User: Here are two sequences, numbered along each chain. The target is a DUF4440 domain-containing protein from Cytophagales, possibly one domain of a longer protein: MNKLQIMVFALVWGGLLATHTSANAQTHKKDMEKIQTLITTIVGAADSRNATTLEKHLHPEFRVVANRFGGDDAKVLPKKVYLDLIKAGKIGGDKRSIAIESIDVKDHIAVAKATLTGSKAVFTSFYQFVKNAQNEWLLINDMPLINAKN
The starting binder is a nanobody: QVQLVESGGGLVQAGGSLRLSCAASGRTDSINIMGWFRQAPGKEREFVAAITLSFDFTYYADSVKGRFTISRDNAKNTVYLQMNSLKPEDTAVYYCAARTGGDNIKNEGNVNYWGQGTQVTVSS

Folding the sequences together gives this model.
């Protein structure tokens, strides 16, 4: 192999390593962007009481887990009950601004922290997401801390 | 600047039922939790029940669990206390309470707004 062929192989080999590293970073960035969009979609759907959109993006085992909200204990709201309350107009319907504070993706799991500011309350939510076998991200847990606005 | 107005108190025989209502008005957009306390003659005011205005979580004092149900209507900041299987020891002035924060409302020191109270008397 002459010096030119060696340089071409070295550049191709270096380019493959750089491409592989860039592809991993791009895949991670795409998953982070998907999670960001998913948060915006889910919050917007709750705020407009769009139960159909919510159902599409919530895992079958989705739950809200609120600790010491109004009381001394953790309360759990399963997916069906959450959606029934939305459909009945008992919850949701308050437009909230979204500040996503962090997203951490590891393979097929992710967590996020967001502050949701509405007219009645400020929600500090810790979210958990799972990626299913169809490569779709779904929200599986919402753990809100709910405080007065102000 | 929230006003809480109770209604539905009265005299009832033991084993009977009453339904209390509490309507909130004024700057109600910051209220996150509503509930009920009661005060019997010669006793300290005690927690009865609460409901959160997000997620509809409910909490009850042990003495009323299974007999009392707190609820709210979808339209506004109105809560109800359905009191069934009433006992003479349920006799008290019942106060509506509201909290703006998300903390435990069971401690009356955490209550931001109180109603005027409504008398419930359960005769034996």
């Amino acid at each position: 192999m002459n010096k030119l062929q060696i340089m071409v192989f070295a550049l191709v080999w270096g380019g493959l390593l750089a491409t592989h590293t860039s592809a991993n970073a791009q895949t991670h960035k795409k998953d982070m962007e998907k999670i960001q969009t998913l948060i915006t979609t889910i919050v917007g759907a709750a705020d407009s009481r769009n139960a159909t959109t919510l159902e599409k993006h919530l895992h079958p085992e989705f739950r809200v887990v609120a600790n010491r909200f109004g009381g001394d204990d953790a309360k759990v709201l399963p997916k069906k009950v959450y959606l029934d309350l939305i459909k009945a107009g008992k919850i949701g319907g308050d437009k909230r601004s979204i500040a996503i504070e962090s997203i951490d993706v590891k393979d097929h799991i992710a967590v996020a922290k967001a502050t949701l500011t509405g007219s009645k309350a400020v929600f500090t939510s810790f979210y958990q997401f799972v990626k299913n076998a169809q490569n779709e991200w779904l929200l599986i847990n919402d753990m809100p801390l709910i405080n007065a606005k102000n | 600047q929230v006003q809480l107005v109770e209604s539905g108190g009265g005299l009832v025989q033991a084993g009977g039922s009453l339904r209390l209502s509490c309507a909130a008005s004024g700057r109600t957009d910051s209220i996150n939790i509503m509930g009920w306390f009661r005060q019997a003659p010669g006793k300290e005011r005690e927690f009865v029940a609460a409901i959160t205005l997000s997620f509809d979580f409910t909490y009850y004092a042990d003495s009323v669990k299974g007999r009392f149900t707190i609820s709210r209507d979808n339209a506004k900041n109105t809560v109800y206390l359905q009191m069934n299987s009433l006992k003479p020891e349920d006799t008290a002035v019942y106060y509506c309470a509201a909290r703006t924060g998300g903390d435990n409302i069971k401690n009356e020191g955490n209550v931001n707004y109180w109603g005027q109270g409504t008398q419930v008397t359960v005769s034996s």
Where do the two meet?

Expert: In the model, CDR2 does much of the work. The binder's F55 and F57 sit on a greasy patch of the target that includes V64, A66, L77, F123, P144 and I146. Beside it, the target's loop around F69 and G70 meets T52 and Y59 of CDR2, I33 of CDR1 and the backbone of CDR3. Charge matters at the edges: the binder's D56 pairs with the target's K90, and its N104 hydrogen-bonds to the target's D72. All the structures and all the outcomes discussed here are computational predictions, not measurements, and no experiment has tested them.

User: The first step is Y59S, in CDR2. What does Y59 do beforehand?

Expert: Its side chain hydrogen-bonds to the backbone of the target's F69, and its ring lies against F69, G70, G71 and K75. With serine there, the design scores far below the template, so the starting design stays. The model no longer settles on a trusted pose, so there are no new contacts to read. A likely reason is size: serine is polar too, but has no ring to cover that loop.

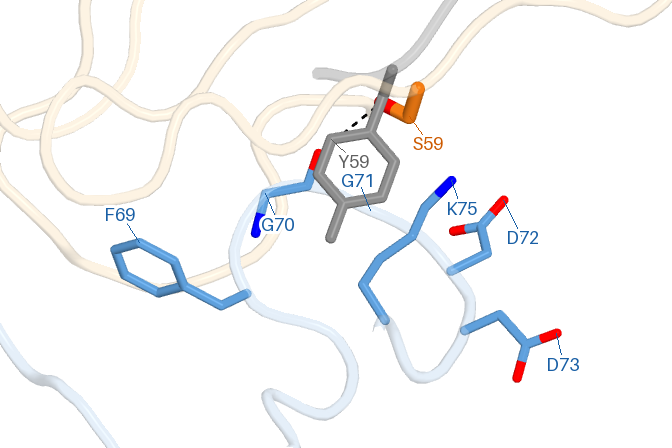
Y59S in close-up, with the old side chain gray, the new one orange and target residues including F69, G70 and K75 blue. Each close-up shows one of several predicted models, with close polar atoms joined by dashes; only those that persist from model to model count as bonds in the text.

User: Next is D103G, in CDR3. D103 only grazes the target's R68 and G70. What happens?

Expert: This one scores above the template and becomes the new template. G103 now shares a backbone-to-backbone hydrogen bond with the target's G70, and so does I105, while G102 gives up its own. K106 forms a salt bridge with the target's D72, though N104 loses its hydrogen bond there. F55 also shifts, touching F69 instead of Y82. Glycine is small and flexible, which may let the loop settle more closely against G70.

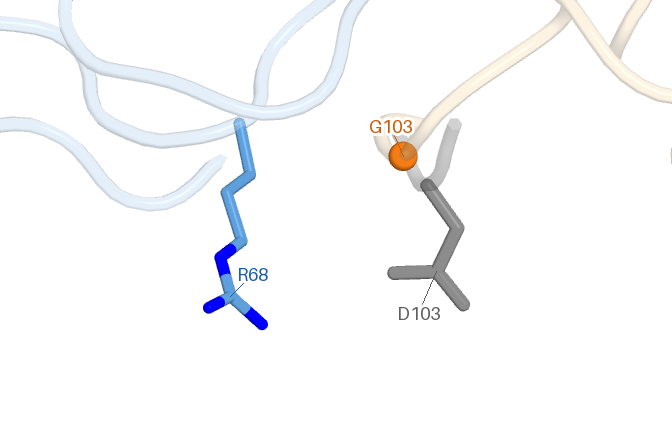
D103G in close-up, beside the target's R68.

User: On that template, what about T52I in CDR2?

Expert: T52 rests against the target's F69. Isoleucine is greasier, and F69 is an aromatic neighbor, yet the design scores far below the template and is set aside. The pose is lost as well. The contacts don't explain why; they show only that a greasy neighbor doesn't guarantee room for a greasier side chain.

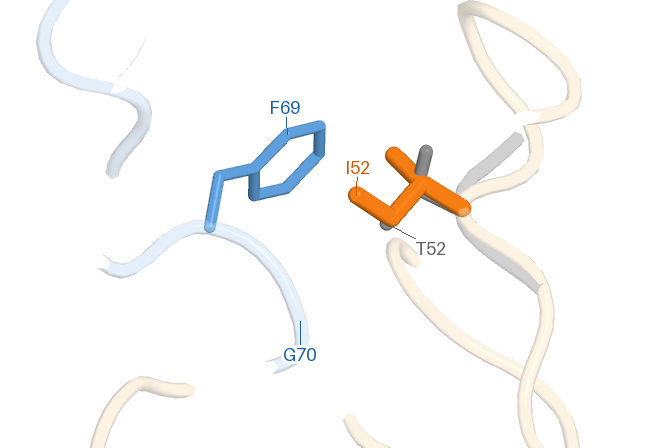
T52I, laid onto the earlier design's pose, near the target's F69 and G70.

User: The next step is S54Q, also in CDR2. What does S54 touch?

Expert: The target's F69 and F123, with a very short side chain. The glutamine version scores above the template, so Q54 is carried forward along with G103. Q54 leans on the same two phenylalanines. Elsewhere, N32 now touches F69, and D56 is seen in its salt bridge with K90. The longer side chain can probably cover more of the two rings while staying polar.

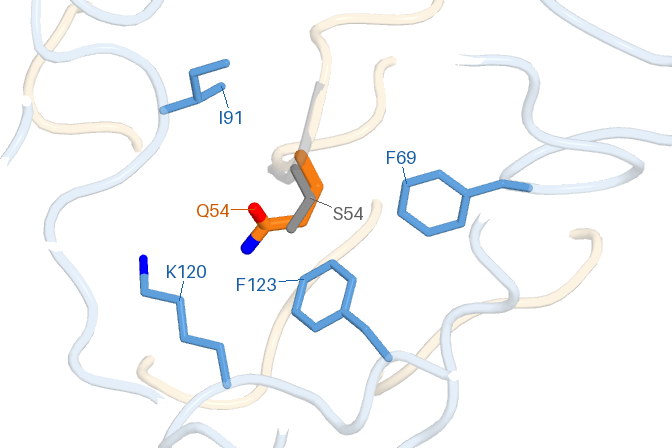
S54Q in close-up, with the target's F69, I91, K120 and F123.

User: Then N107R, late in CDR3. Does N107 touch anything?

Expert: It has no steady contact with the target. The swap scores level with the template, which stays as it is. R107 finds no steady contact either, so even a large change in size and charge has little to act on here.

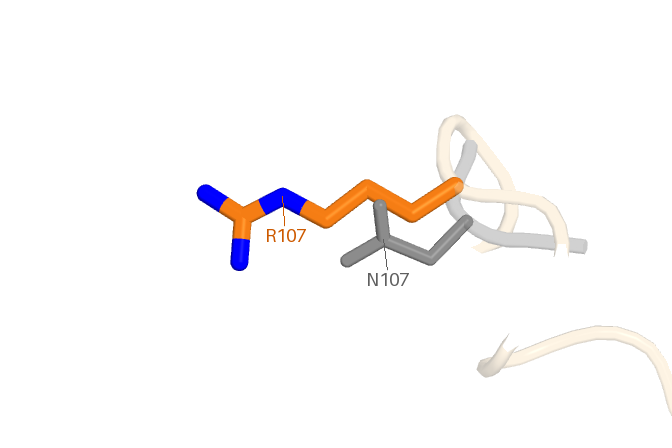
N107R in close-up, with no target residue close enough to be drawn.

User: Now a triple step: D56Y/F57D/G101S. What are the three old residues doing?

Expert: D56 packs against the target's L85 and forms a salt bridge with K90. F57 is buried among A66, F69, K75 and L77. G101, in CDR3, only brushes F69, I146, N147 and A148. Together the swaps score far below the template, and none is kept. No trusted pose remains. The trio removes a negative charge facing K90 and puts one into a largely greasy pocket, a plausible cause, but this step can't say which swap matters most.

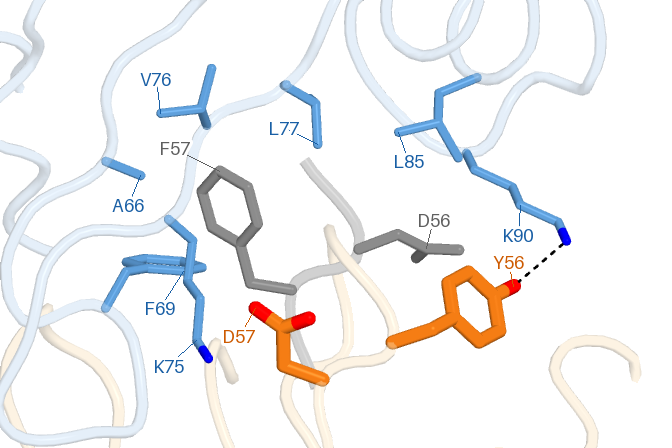
D56Y and F57D in close-up, with target residues including A66, F69, L77, L85 and K90.

User: So take position 57 alone, with F57Q. Same pocket?

Expert: Yes: F57 still sits among the target's A66, F69, K75 and L77. Glutamine by itself scores far below the template, which is unchanged, and the pose is lost again. Glutamine is uncharged but polar, and it lacks the ring, so it probably fills this pocket poorly. One swap at 57 is therefore enough to undo the predicted complex, though that doesn't clear the other two swaps in the triple.

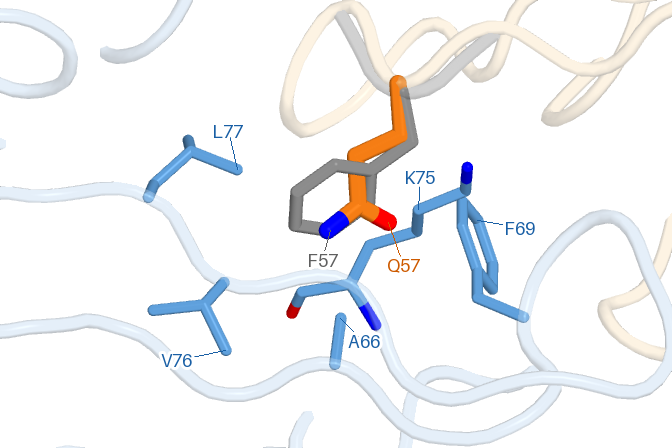
F57Q in close-up, with the target's A66, F69, K75, V76 and L77.

User: What about its neighbor, T58V?

Expert: T58 reaches the target through its backbone, which hydrogen-bonds to K75. The valine version scores about the same as the template, so T58 stays. The bond to K75 is still there. That makes sense, since changing the side chain leaves the backbone group that makes the contact.

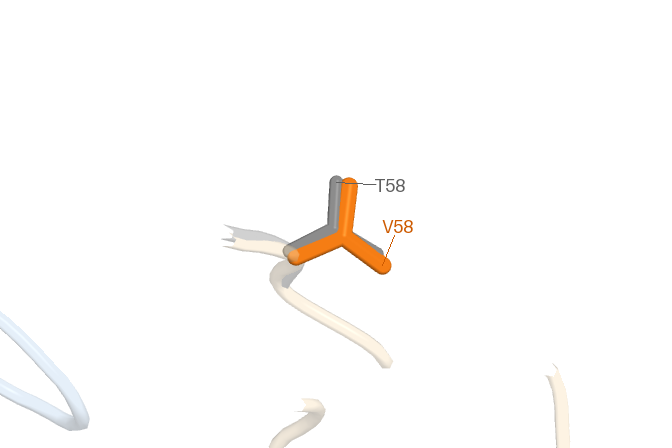
T58V in close-up, with no target residue close enough to be drawn.

User: Another triple: D56E/R99G/T100N. What do those residues touch?

Expert: D56 packs on the target's L85 and pairs with K90. R99 has no steady contact, and T100 just grazes A148. The combination scores above the template, so all three swaps go forward. E56 still packs on L85 and K90, keeping a negative charge near the lysine, although the salt bridge is no longer seen. N100 touches no more than T100 did. The larger change is in CDR1: D29 now bonds backbone to backbone with the target's K149, packs on it, and hydrogen-bonds to N150. In exchange, I33, F55 and Y59 lose their packing on F69. The gain belongs to the set; nothing here divides it.

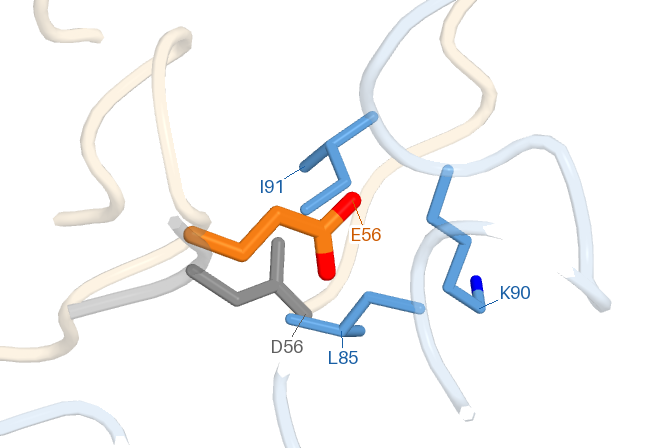
D56E in close-up, with the target's L85, K90 and I91.

User: With D29 now engaged, the next step is D29K/I31Y/I105Y. What is at stake?

Expert: D29 has its contacts with K149 and N150. I31 barely reaches A148, and I105 bonds to G70 through its backbone. The triple scores below the template and is not adopted. K29 keeps the backbone bond and the packing on K149 but loses the hydrogen bond to N150. Y31 and Y105 touch what their predecessors did, while N104 no longer packs on G71. Placing a lysine beside the target's own lysine is a plausible handicap, but the three swaps are not separated.

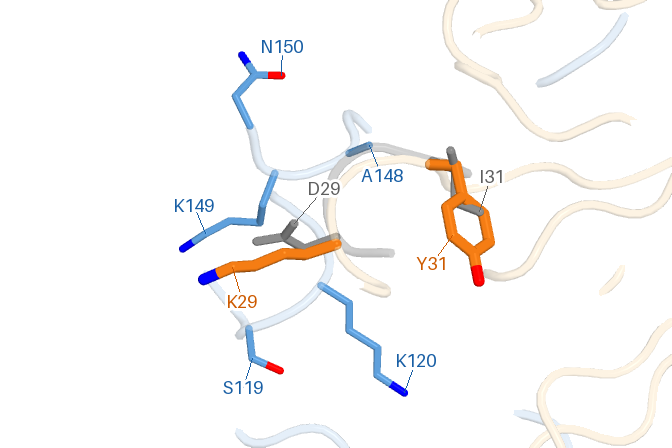
D29K and I31Y in close-up, with the target's S119, K120, A148, K149 and N150.

User: Back to position 103, with G103T. What is the glycine doing now?

Expert: It lies lightly against the target's G70 and G71. Threonine scores below the template, so glycine remains. T103 makes the same light contacts, but its neighbor N104 loses both its hydrogen bond to D72 and its packing there. A bulkier residue may push this tight stretch of loop out of place.

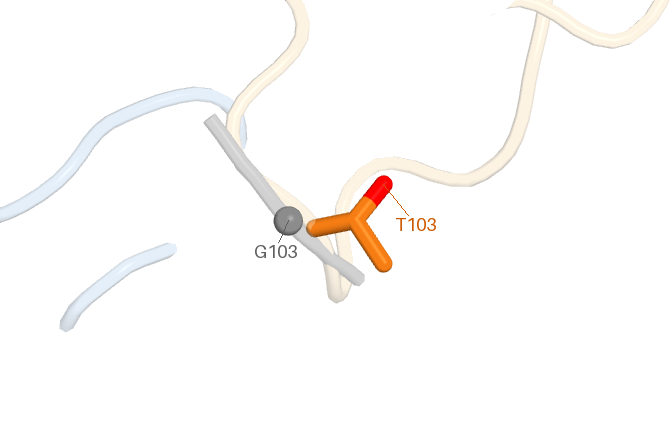
G103T in close-up, with no target residue close enough to be drawn.

User: Next comes D29W/S30H/F57E. What do the old residues contribute?

Expert: D29 holds K149 and N150, S30 brushes A148 and N150, and F57 fills its pocket by A66, F69, K75 and L77. This set scores far below the template, which stands, and it has no trusted pose. F57E is a strong suspect, since it puts a charge where F57Q alone already scores far lower, but the two CDR1 swaps could contribute too.

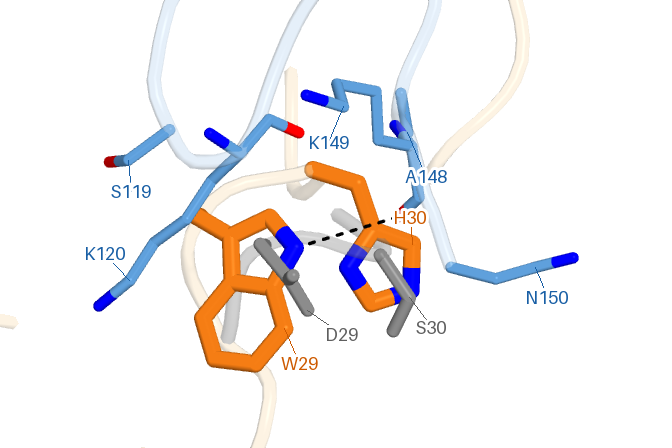
D29W and S30H in close-up, with target residues including K149 and N150.

User: Then N104D, in CDR3, facing the target's D72?

Expert: N104 packs on the target's G71 and D72 and hydrogen-bonds to D72. Aspartate there scores about level with the template, and N104 is retained. D104 still packs on G71, but now sets a negative charge close to the negative D72. Like charges should repel, so a penalty would be natural; the contacts don't show why none appears.

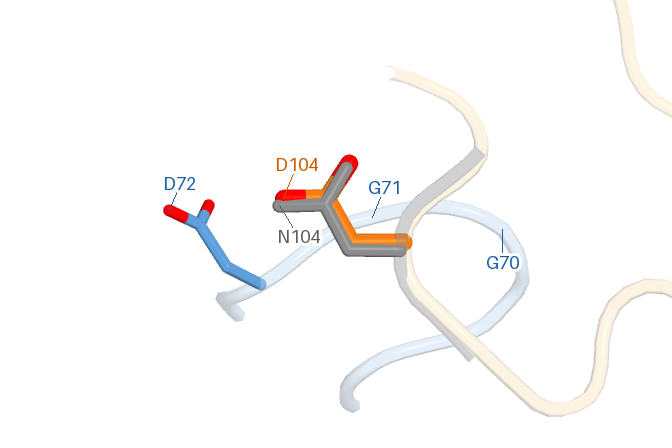
N104D in close-up, with the target's G70, G71 and D72.

User: What about a much larger residue in CDR1, N32W?

Expert: N32 packs on the target's F69 and A148. Tryptophan scores far below the template, so N32 stays. Yet W32 touches more: F69, A121, I146, N147 and A148, plus a hydrogen bond to the backbone of K120. G102 also gains a backbone bond with G70. Against that, D29 loses every contact with K149 and N150. The big ring probably takes its space at the expense of the rest of CDR1.

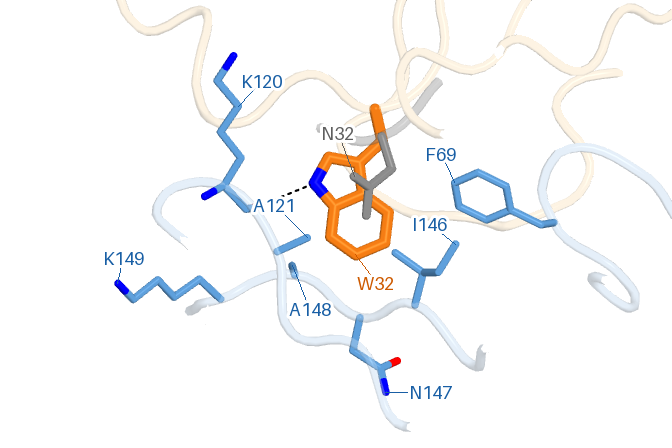
N32W in close-up, with target residues including F69, K120, A121, I146 and A148.

User: And F55Y, on the greasy patch?

Expert: F55 packs on the target's V64, L77, Y82, F123, P144 and I146. The tyrosine version scores much the same as the template, which keeps F55. Y55 holds all of those contacts except P144, and T28 picks up a hydrogen bond to K120. Tyrosine keeps the aromatic ring, which likely matters more here than the added hydroxyl.

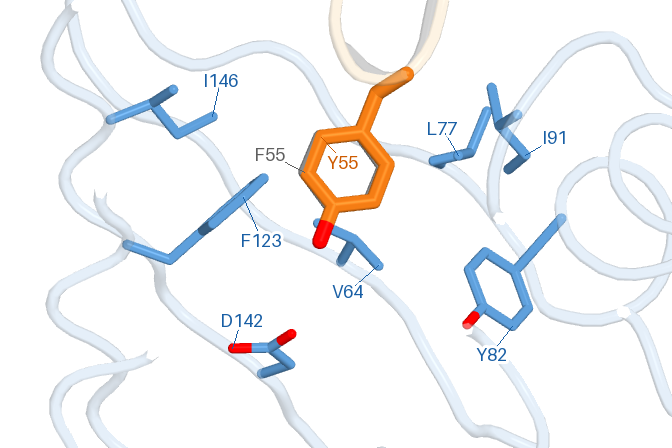
F55Y in close-up, with target residues including V64, L77, Y82, F123 and I146.

User: Then G102Y, in CDR3. Does G102 do much?

Expert: Very little: it just grazes the target's R68. Tyrosine scores far below the template, so the swap is dropped. Y102 does pack on F69 and I146 and bonds to G70 through its backbone, and Y59 regains F69. But D29 again loses K149 and N150. As with N32W, added bulk seems to cost more than its new contacts return.

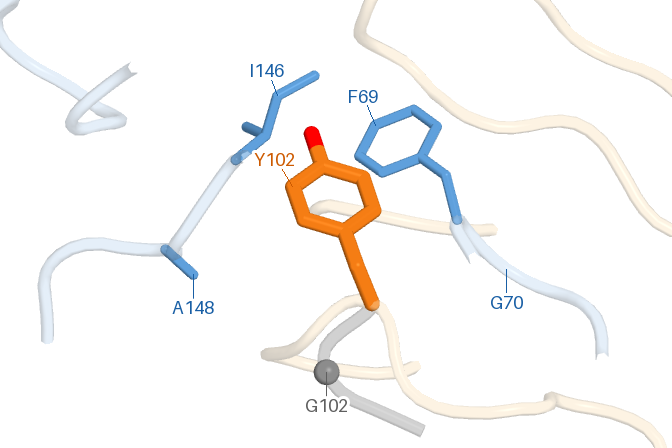
G102Y, with the old binder laid onto the new pose, near the target's F69, G70, I146 and A148.

User: Which design comes out on top, and how does it compare with the start?

Expert: The best is the template carried since the D56E/R99G/T100N step, which also holds D103G and S54Q. It scores far above the starting design, and its modeled interface is confident. Its sequence is: QVQLVESGGGLVQAGGSLRLSCAASGRTDSINIMGWFRQAPGKEREFVAAITLQFEFTYYADSVKGRFTISRDNAKNTVYLQMNSLKPEDTAVYYCAAGNGGGNIKNEGNVNYWGQGTQVTVSS

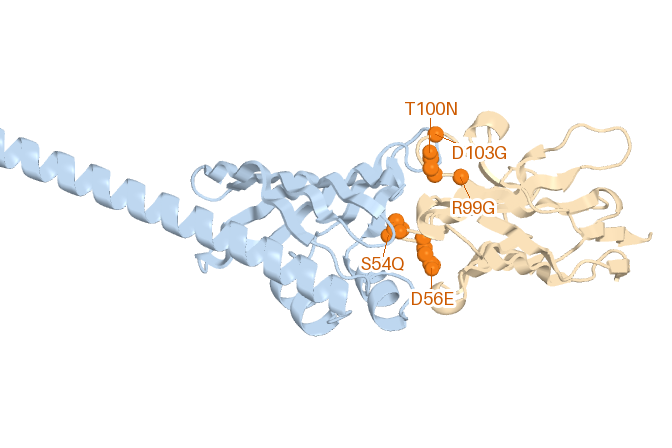
The whole final complex, with the target pale blue, the binder pale orange and the side chains that differ from the start shown as orange spheres.

User: So what does this target want from a binder?

Expert: The predictions favor an aromatic CDR2 core. Position 57 wants phenylalanine in the pocket by A66 and L77: glutamine alone scores far lower, and so do both sets that put an acid there. Position 55 wants an aromatic ring, and phenylalanine and tyrosine do equally well. Position 59 favors tyrosine over serine, for its ring and its bond to the F69 backbone.

Around that core, fit counts. Position 52 favors threonine over isoleucine, and position 54 a longer polar side chain such as glutamine. Near K90, an acid at 56 looks sensible: aspartate and glutamate both appear in good designs, though neither the gain with glutamate nor the loss with tyrosine was isolated.

In CDR1, keep 32 small and polar, and keep aspartate at 29, where it can reach K149 and N150; the evidence at 29 comes only from combined swaps. In CDR3, keep glycine at 102 and 103, so the loop can lie close to G70. At 104, asparagine and aspartate score alike.

Avoid polar or charged residues in the pocket at 57, and avoid bulk at 32 and 102, even when it adds contacts. Positions 58 and 107 tolerate the swaps tried, which makes them reasonable places to adjust other properties.